# Mutating a minibinder against a staphylococcal ComK family protein

Target, a ComK family protein from Staphylococcus (possibly one domain of it): MTVTQPQYENILYIKSSESIGHQLVIQHLTHEQRSQMSMKQYIDQLAYQFQRDVRTQQKIASETLKVHQMIPIFLSKSLILCPLQSQRAAIQYYINVTHVIAASSHQQNTRIHFNNNLSLIVPMPLNQFVRKWKDAYLLTALM

Starting design, a 79-residue minibinder: NEEDEREGRRGVVFFHREYRAAVEALRRAVEAARRAGTLDSEELDRLIAAAREAFDELHVAHDGDNEEEQIEAAREENQ

Backbone model:
């Protein structure tokens, strides 16, 4: 049984910083939240609110989609978190693909446009981001 | 791919309602196969492959002409 958590389903993205003593930025449709948790700690606790385990969700997604890197995390049909970087990246991005409406090139990176007036530049080429979005979005039909 | 790279510096990709329709078609096909008792791993792989192929046929990278207006129109469409 999946309990709907509307406050979390309005998350657009979660971003870390490269600075020592990191703060996470959790961008919601209506406001910005900051947290002193690690990214792993935050995402694990978020998944718990949907009665899901991150490792289990990624295993299912990887086996179903045949993807082995930057594997999306399905938490609900309105909250699917796609990592856009390796674990070693200085800045980590998790994008809720369900709120993305467009993506445009920004030099060799991508500007992601969300279903409000916000956008985010991520260090990934446009064509690669589009492929990640498409795969993550398929999970809404499969899970 | 090479076409996306040639346009990549000013390209825009919209996640149109057609992508959503293709995903819903996949969902319905999976449910239909489940009800019919024909959904095994091979059938699921085939259905997913068909959805990916449909996405590739829908993929349109646009010039950056009036990008702001196009994005705002897409935002309103997705509400």
């Amino acid at each position: 049984m999946t309990v709907t958590q509307p406050q979390y389903e309005n998350i657009l993205y979660i971003k870390s910083s490269e600075s020592i003593g990191h703060q996470l930025v959790i961008q919601h449709l209506t406001h910005e939240q900051r947290s002193q948790m690690s990214m792993k700690q935050y995402i694990d606790q978020l998944a718990y609110q949907f009665q899901r385990d991150v490792r289990t969700q990624q295993k299912i997604a990887s086996e179903t989609l045949k993807v082995h890197q930057m594997i999306p995390i399905f938490l609900s049909k309105s909250l699917i978190l796609c990592p856009l970087q390796s674990q070693r990246a200085a800045i980590q991005y998790y994008i809720n693909v369900t709120h993305v409406i467009a993506a445009s090139s920004h030099q060799q990176n991508t500007r992601i446009h969300f279903n409000n007036n916000l956008s985010l530049i991520v260090p990934m080429p446009l064509n690669q981001f589009v492929r990640k979005w498409k795969d993550a979005y398929l999970l809404t039909a499969l899970m | 791919n090479e076409e996306d790279e040639r346009e990549g510096r000013r390209g825009v990709v919209f996640f149109h309602r057609e992508y959503r329709a293709a995903v819903e078609a996949l969902r319905r096909a999976v449910e239909a196969a489940r009800r019919a008792g024909t959904l095994d791993s091979e059938e699921l792989d085939r259905l997913i492959a068909a959805a990916r192929e449909a996405f590739d046929e829908l993929h349109v990278a646009h010039d950056g002409d009036n990008e702001e207006e196009q994005i705002e129109a897409a935002r309103e469409e997705n509400q």

The site combines a target strand, Ile101 to Ser105, with a helical face running from Leu126 to Leu142 and a patch around Thr64 and Lys66. The binder pairs its own strand with the target's and sets helices alongside. All structures and binding effects here are computed, and none has been measured.

Each mutant is built on, and compared with, the best design so far, called the template. Mutations always refer to the binder.

## p.Asn78Gly

Asn78, in a loop near the binder's end, rests against target Ile101. With p.Asn78Gly, predicted binding comes out about equal to the template's. Glycine makes no lasting contact, so this peripheral packing seems dispensable. The template stays.

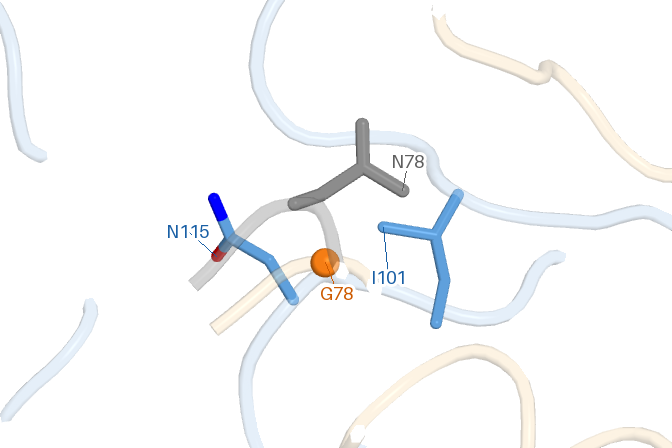
p.Asn78Gly beside target Ile101 and Asn115, with old side chains gray, new ones orange and target residues blue. Here and below, any dashes link polar atoms that lie close in one sampled model; only those that persist from model to model count as bonds in the text.

## p.Gly11Arg and p.Ala21Glu

Gly11, in the binder's strand, pairs with the backbone of target Ser105; Ala21, in helix 2, has no stable contact. The mutant behaves as an improved binder in the model and becomes the template.

Arg11 keeps the pairing and adds a backbone hydrogen bond to target Ser105, while binder Arg10 loses one. Glu21 stays clear, and binder Glu67 gains a hydrogen bond to target His113. Replacing flexible glycine may steady the strand, but neither mutation can be credited alone.

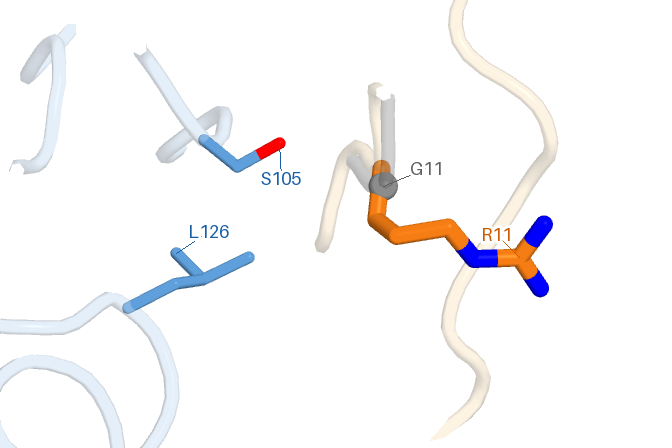
p.Gly11Arg with target Ser105 and Leu126.

## p.Phe55Asp and p.Ala74Tyr

Phe55, in helix 3, packs against target Lys134 and Leu138; Ala74, in helix 4, grazes target Ile101. When both mutations enter the template, predicted binding declines, and they are dropped.

Tyr74 reaches target Ile101, but Asp55 loses its partners, and binder Phe15 slips off target Val100, Ala102 and Ala103. A small carboxylate probably cannot replace a ring against nonpolar surface, though tyrosine may share the blame.

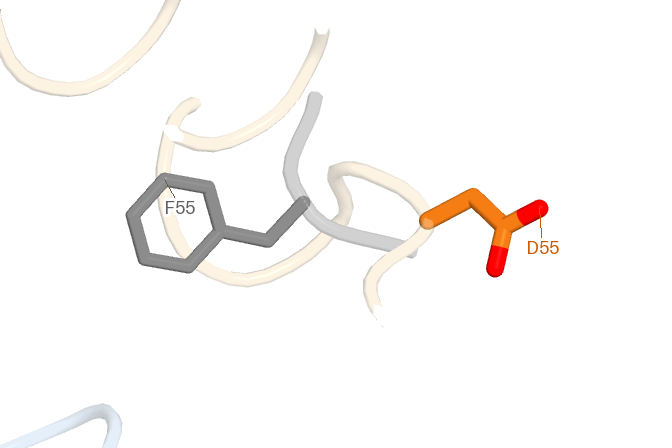
p.Phe55Asp, with the old binder overlaid on the new pose and no target residue near enough to draw.

## p.Arg10Tyr and p.Arg11Asn

Arg10, just before the strand, only brushes target Ser105, to which Arg11 is hydrogen-bonded. With this pair, computed binding comes out weaker, so the template stands.

Tyr10 bonds through its backbone to target Ser105 and meets target Asn127. Asn11 keeps the pairing but loses the extra bond. Asparagine's low strand preference could matter, although the two effects cannot be separated.

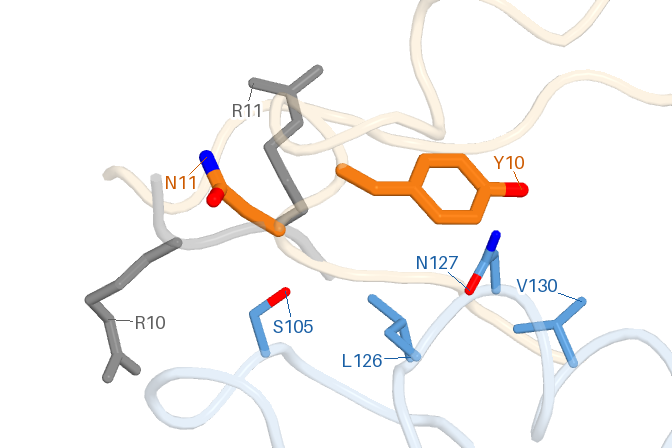
p.Arg10Tyr and p.Arg11Asn with target Ser105, Leu126, Asn127 and Val130.

## p.Glu5Asp

Glu5, in helix 1, lightly touches target Pro125, Leu126 and Asn127. The mutant is predicted to be equivalent to the template and is not kept. The shorter aspartate holds no contact, suggesting that this touch contributes little.

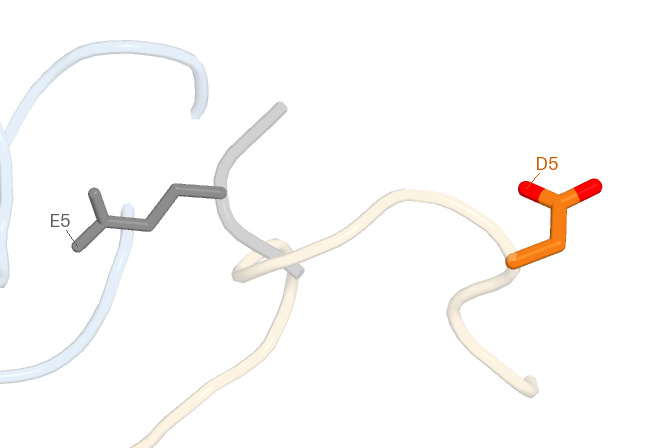
p.Glu5Asp, with the old binder overlaid on the new pose and no target residue within drawing range.

## p.Phe15Tyr

Phe15, just past the strand, nestles among target Val100 to Ala103, Phe129, Val130 and Trp133, and pairs with Ile101's backbone. When p.Phe15Tyr is introduced, modelled binding declines, and the template is retained.

Tyrosine keeps the backbone bond but packs only against target Ile101, Trp133 and Tyr137. The nonpolar pocket likely has neither room nor a partner for the hydroxyl.

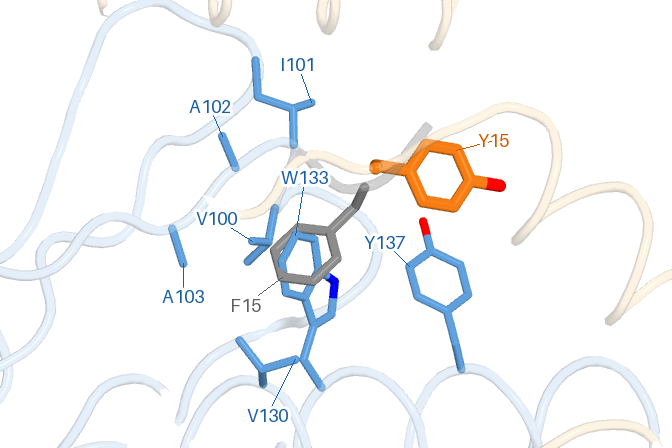
p.Phe15Tyr with target Val100 to Ala103, Val130, Trp133 and Tyr137.

## p.Ile71Val

Ile71, in helix 4, lies against target His113. With p.Ile71Val, predicted binding comes out stronger, making this the new template. Valine, a carbon smaller, touches the same histidine. It may fit more comfortably, but the contacts do not explain the gain.

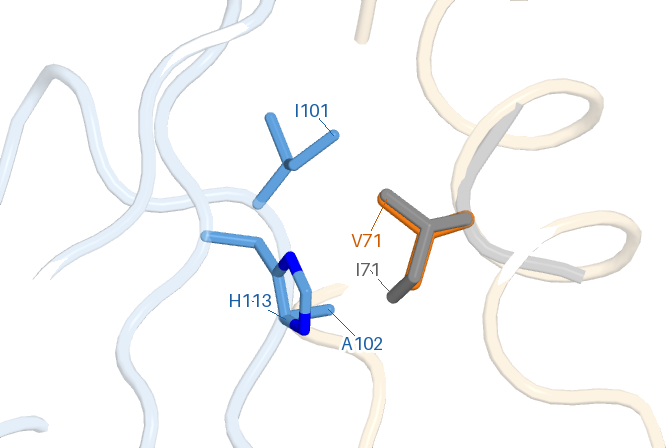
p.Ile71Val with target Ile101, Ala102 and His113.

## p.Ile48Arg

Ile48, in helix 3, sits against target Thr64 and Leu142. The mutant behaves as a severely compromised binder in the model and is discarded.

Arginine keeps both neighbours and hydrogen-bonds to target Thr64's backbone, but brings positive charge close to target Lys66. Binder Phe15 also loses part of its pocket. Repulsion and extra length plausibly outweigh the new bond.

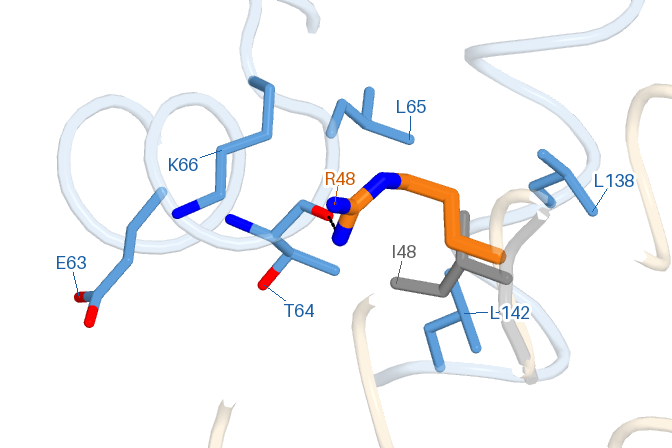
p.Ile48Arg with target Glu63 to Lys66, Leu138 and Leu142.

## p.Arg11Lys

Arg11 holds target Ser105 through backbone hydrogen bonds. When lysine takes its place, predicted binding holds steady, and arginine stays. The same bonds form, so either long, basic side chain apparently serves.

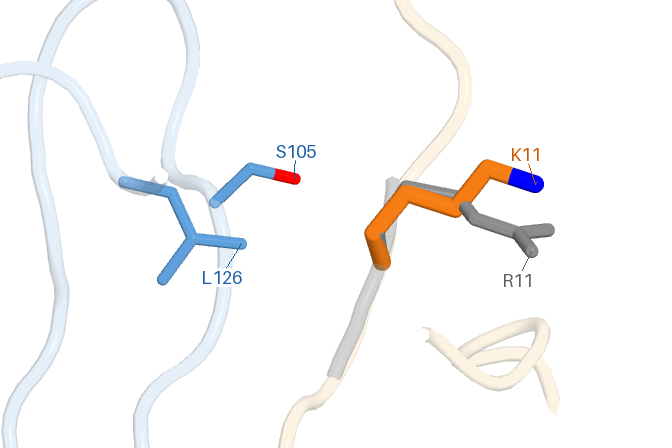
p.Arg11Lys with target Ser105 and Leu126.

## p.Leu26Ala and p.Ile48Arg

Leu26, in helix 2, covers target Ala141 and Leu142, while Ile48 meets target Thr64 and Leu142. With both mutations, computed binding comes out far weaker, and neither is kept.

Ala26 hardly reaches target Ala141. Arg48 again crowds target Lys66, which loses its salt bridge to binder Asp45. Since p.Ile48Arg alone causes a large predicted loss, the cost of alanine is unclear.

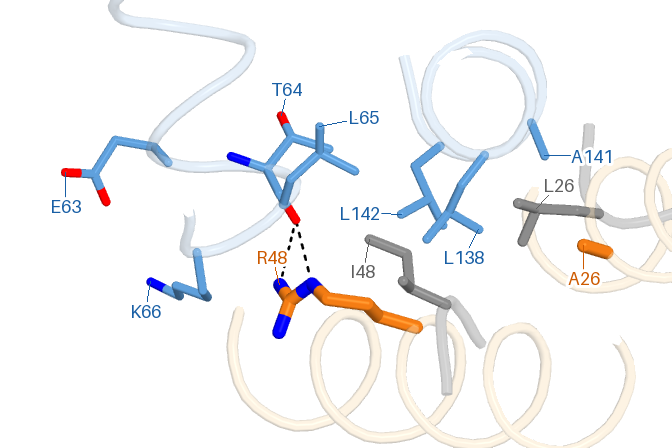
p.Leu26Ala and p.Ile48Arg with target Glu63 to Lys66, Leu138, Ala141 and Leu142.

## p.Phe15Ala

Phe15 occupies the pocket between the target's strand and Trp133. The alanine mutant is predicted to be a much poorer binder and is set aside. It retains the backbone bond and touches target Ile101 and Trp133, but a methyl group presumably leaves most of the pocket empty.

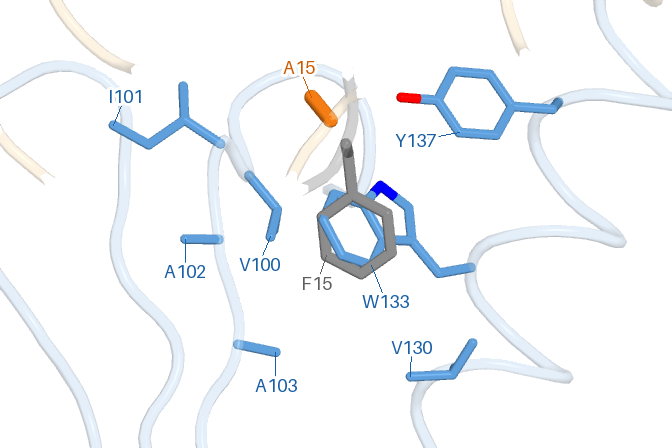
p.Phe15Ala with target Val100 to Ala103, Val130, Trp133 and Tyr137.

## p.Glu5Lys

In the current template, Glu5 lies against target Leu126 and Asn127 and hydrogen-bonds to their backbone. When its charge is reversed, modelled binding holds steady, leaving the template unchanged. Like aspartate, lysine makes no persistent contact, so even these bonds appear optional.

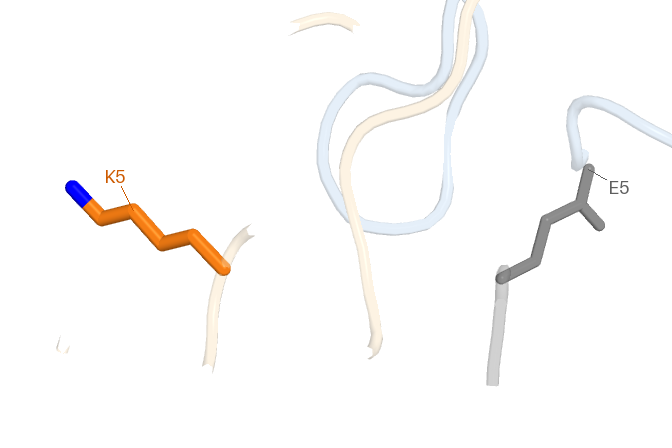
p.Glu5Lys, with the old binder overlaid on the new pose and no target residue close enough to show.

## p.Tyr19Phe and p.Ile48Arg

Tyr19, in helix 2, leans on target Trp133, and Ile48 on target Thr64 and Leu142. With this pair, predicted binding comes out weaker, and the template remains.

Phe19 shifts to target Lys134 and Tyr137, Arg48 again approaches target Lys66, and binder Phe15 loses part of its pocket. The decline is milder than with p.Ile48Arg alone, so Phe19 may partly compensate, but it is never tested by itself.

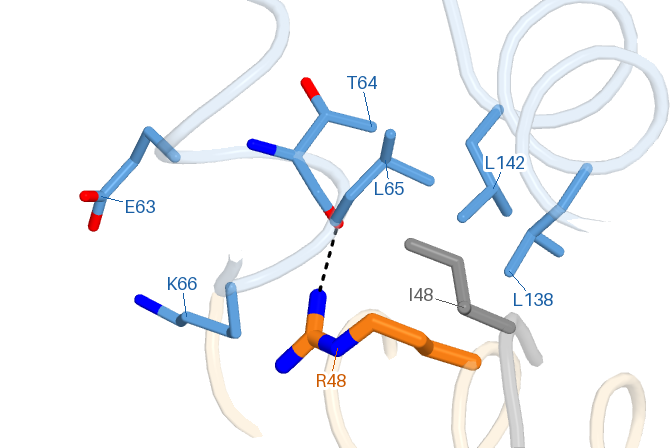
p.Ile48Arg with target Glu63 to Lys66, Leu138 and Leu142.

## p.Ala61Glu and p.Asp65Arg

Ala61 and Asp65 lie in a binder loop with no regular target contact. The mutant behaves like the template in the model and is not adopted. Neither new side chain engages the target, which probably explains why their charges are tolerated.

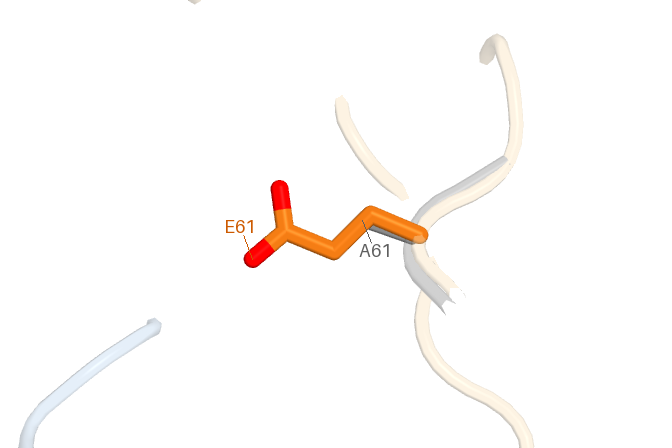
p.Ala61Glu, with no target residue near enough to draw.

## p.Glu2Leu and p.Val12Ile

Glu2, in helix 1, skims target Asn127 and Arg131; Val12, in the strand, packs against target Ser104. When both are mutated, predicted binding holds steady, so the template stays. Leu2 has no lasting partner, while Ile12 also reaches target Ala102. An added contact need not bring a gain.

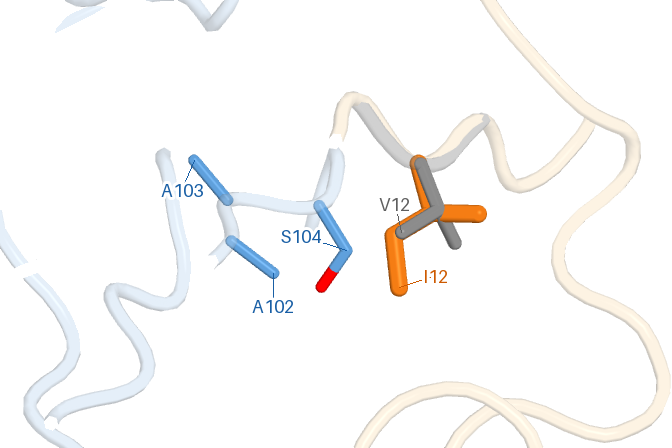
p.Val12Ile with target Ala102, Ala103 and Ser104.

## p.Asp56Tyr

Asp56, in helix 3, forms a salt bridge with target Lys134. With p.Asp56Tyr, computed binding comes out far weaker, and aspartate is retained.

Tyrosine contacts target Val130 instead, and binder Phe15 leaves target Val100, Ala102 and Ala103. Both the lost charge pair and the bulky ring may unseat the binder.

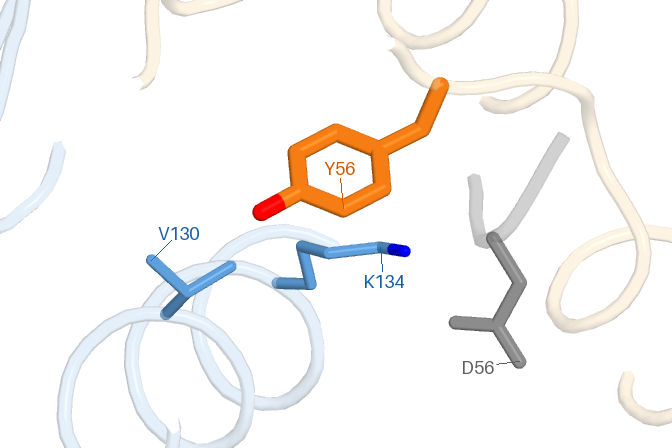
p.Asp56Tyr with target Val130 and Lys134, the old binder overlaid on the new pose.

## p.Phe15Leu

Phe15 bridges the target's strand and helix, from Ile101 to Trp133. The leucine mutant is predicted to be badly compromised and is rejected.

Leucine touches only target Trp133 and Lys134 and loses the backbone bond to target Ile101. Taken with tyrosine and alanine, this suggests that the pocket needs a flat, wholly nonpolar ring; hydrophobicity alone seems insufficient.

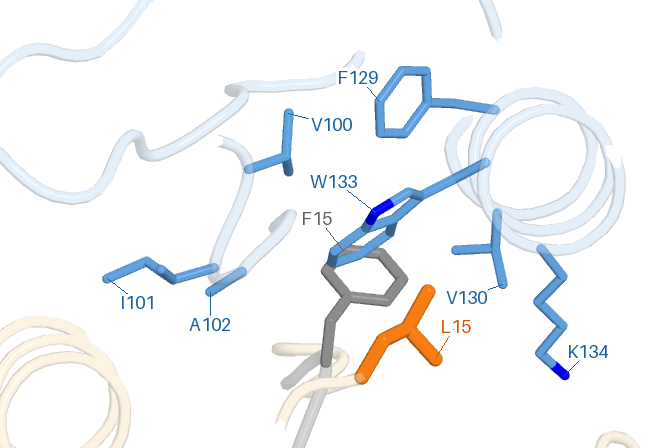
p.Phe15Leu with target Val100 to Ala102, Phe129, Val130, Trp133 and Lys134.

## The resulting design

The best design carries p.Gly11Arg, p.Ala21Glu and p.Ile71Val. It is predicted to bind far better than the starting design, with a confidently modelled interface.

Final sequence: NEEDEREGRRRVVFFHREYREAVEALRRAVEAARRAGTLDSEELDRLIAAAREAFDELHVAHDGDNEEEQVEAAREENQ

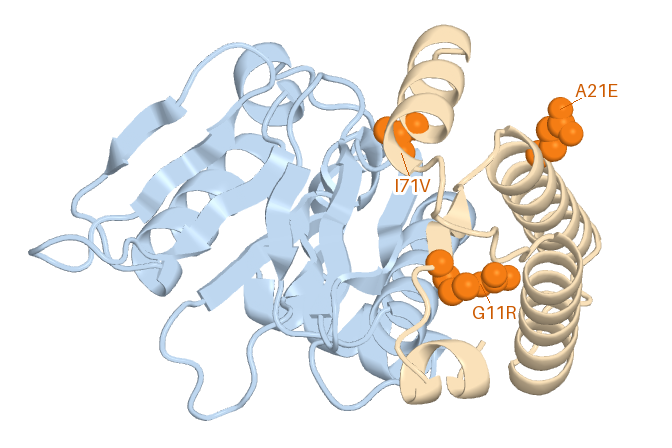
The final complex, with the target pale blue, the binder pale orange and side chains that differ from the start as orange spheres.

## What this target wants

The predictions favor a binder strand paired with target Ile101 to Ser105, with arginine or lysine at binder position 11 and phenylalanine at 15 filling the pocket beside target Trp133. They also favor nonpolar Ile48 against target Thr64 and Leu142, acidic Asp56 opposite target Lys134, and valine over isoleucine at 71, against target His113. Binder Phe55 and Leu26 cover the target's helical face and look worth keeping, though each is mutated only in combination.

The changes to avoid are a smaller or hydroxylated side chain at binder position 15, a long positive one near target Lys66, and an aromatic ring replacing the salt bridge to target Lys134. Binder positions 2, 5, 12, 61, 65 and 78 tolerate the substitutions tried, with no predicted benefit.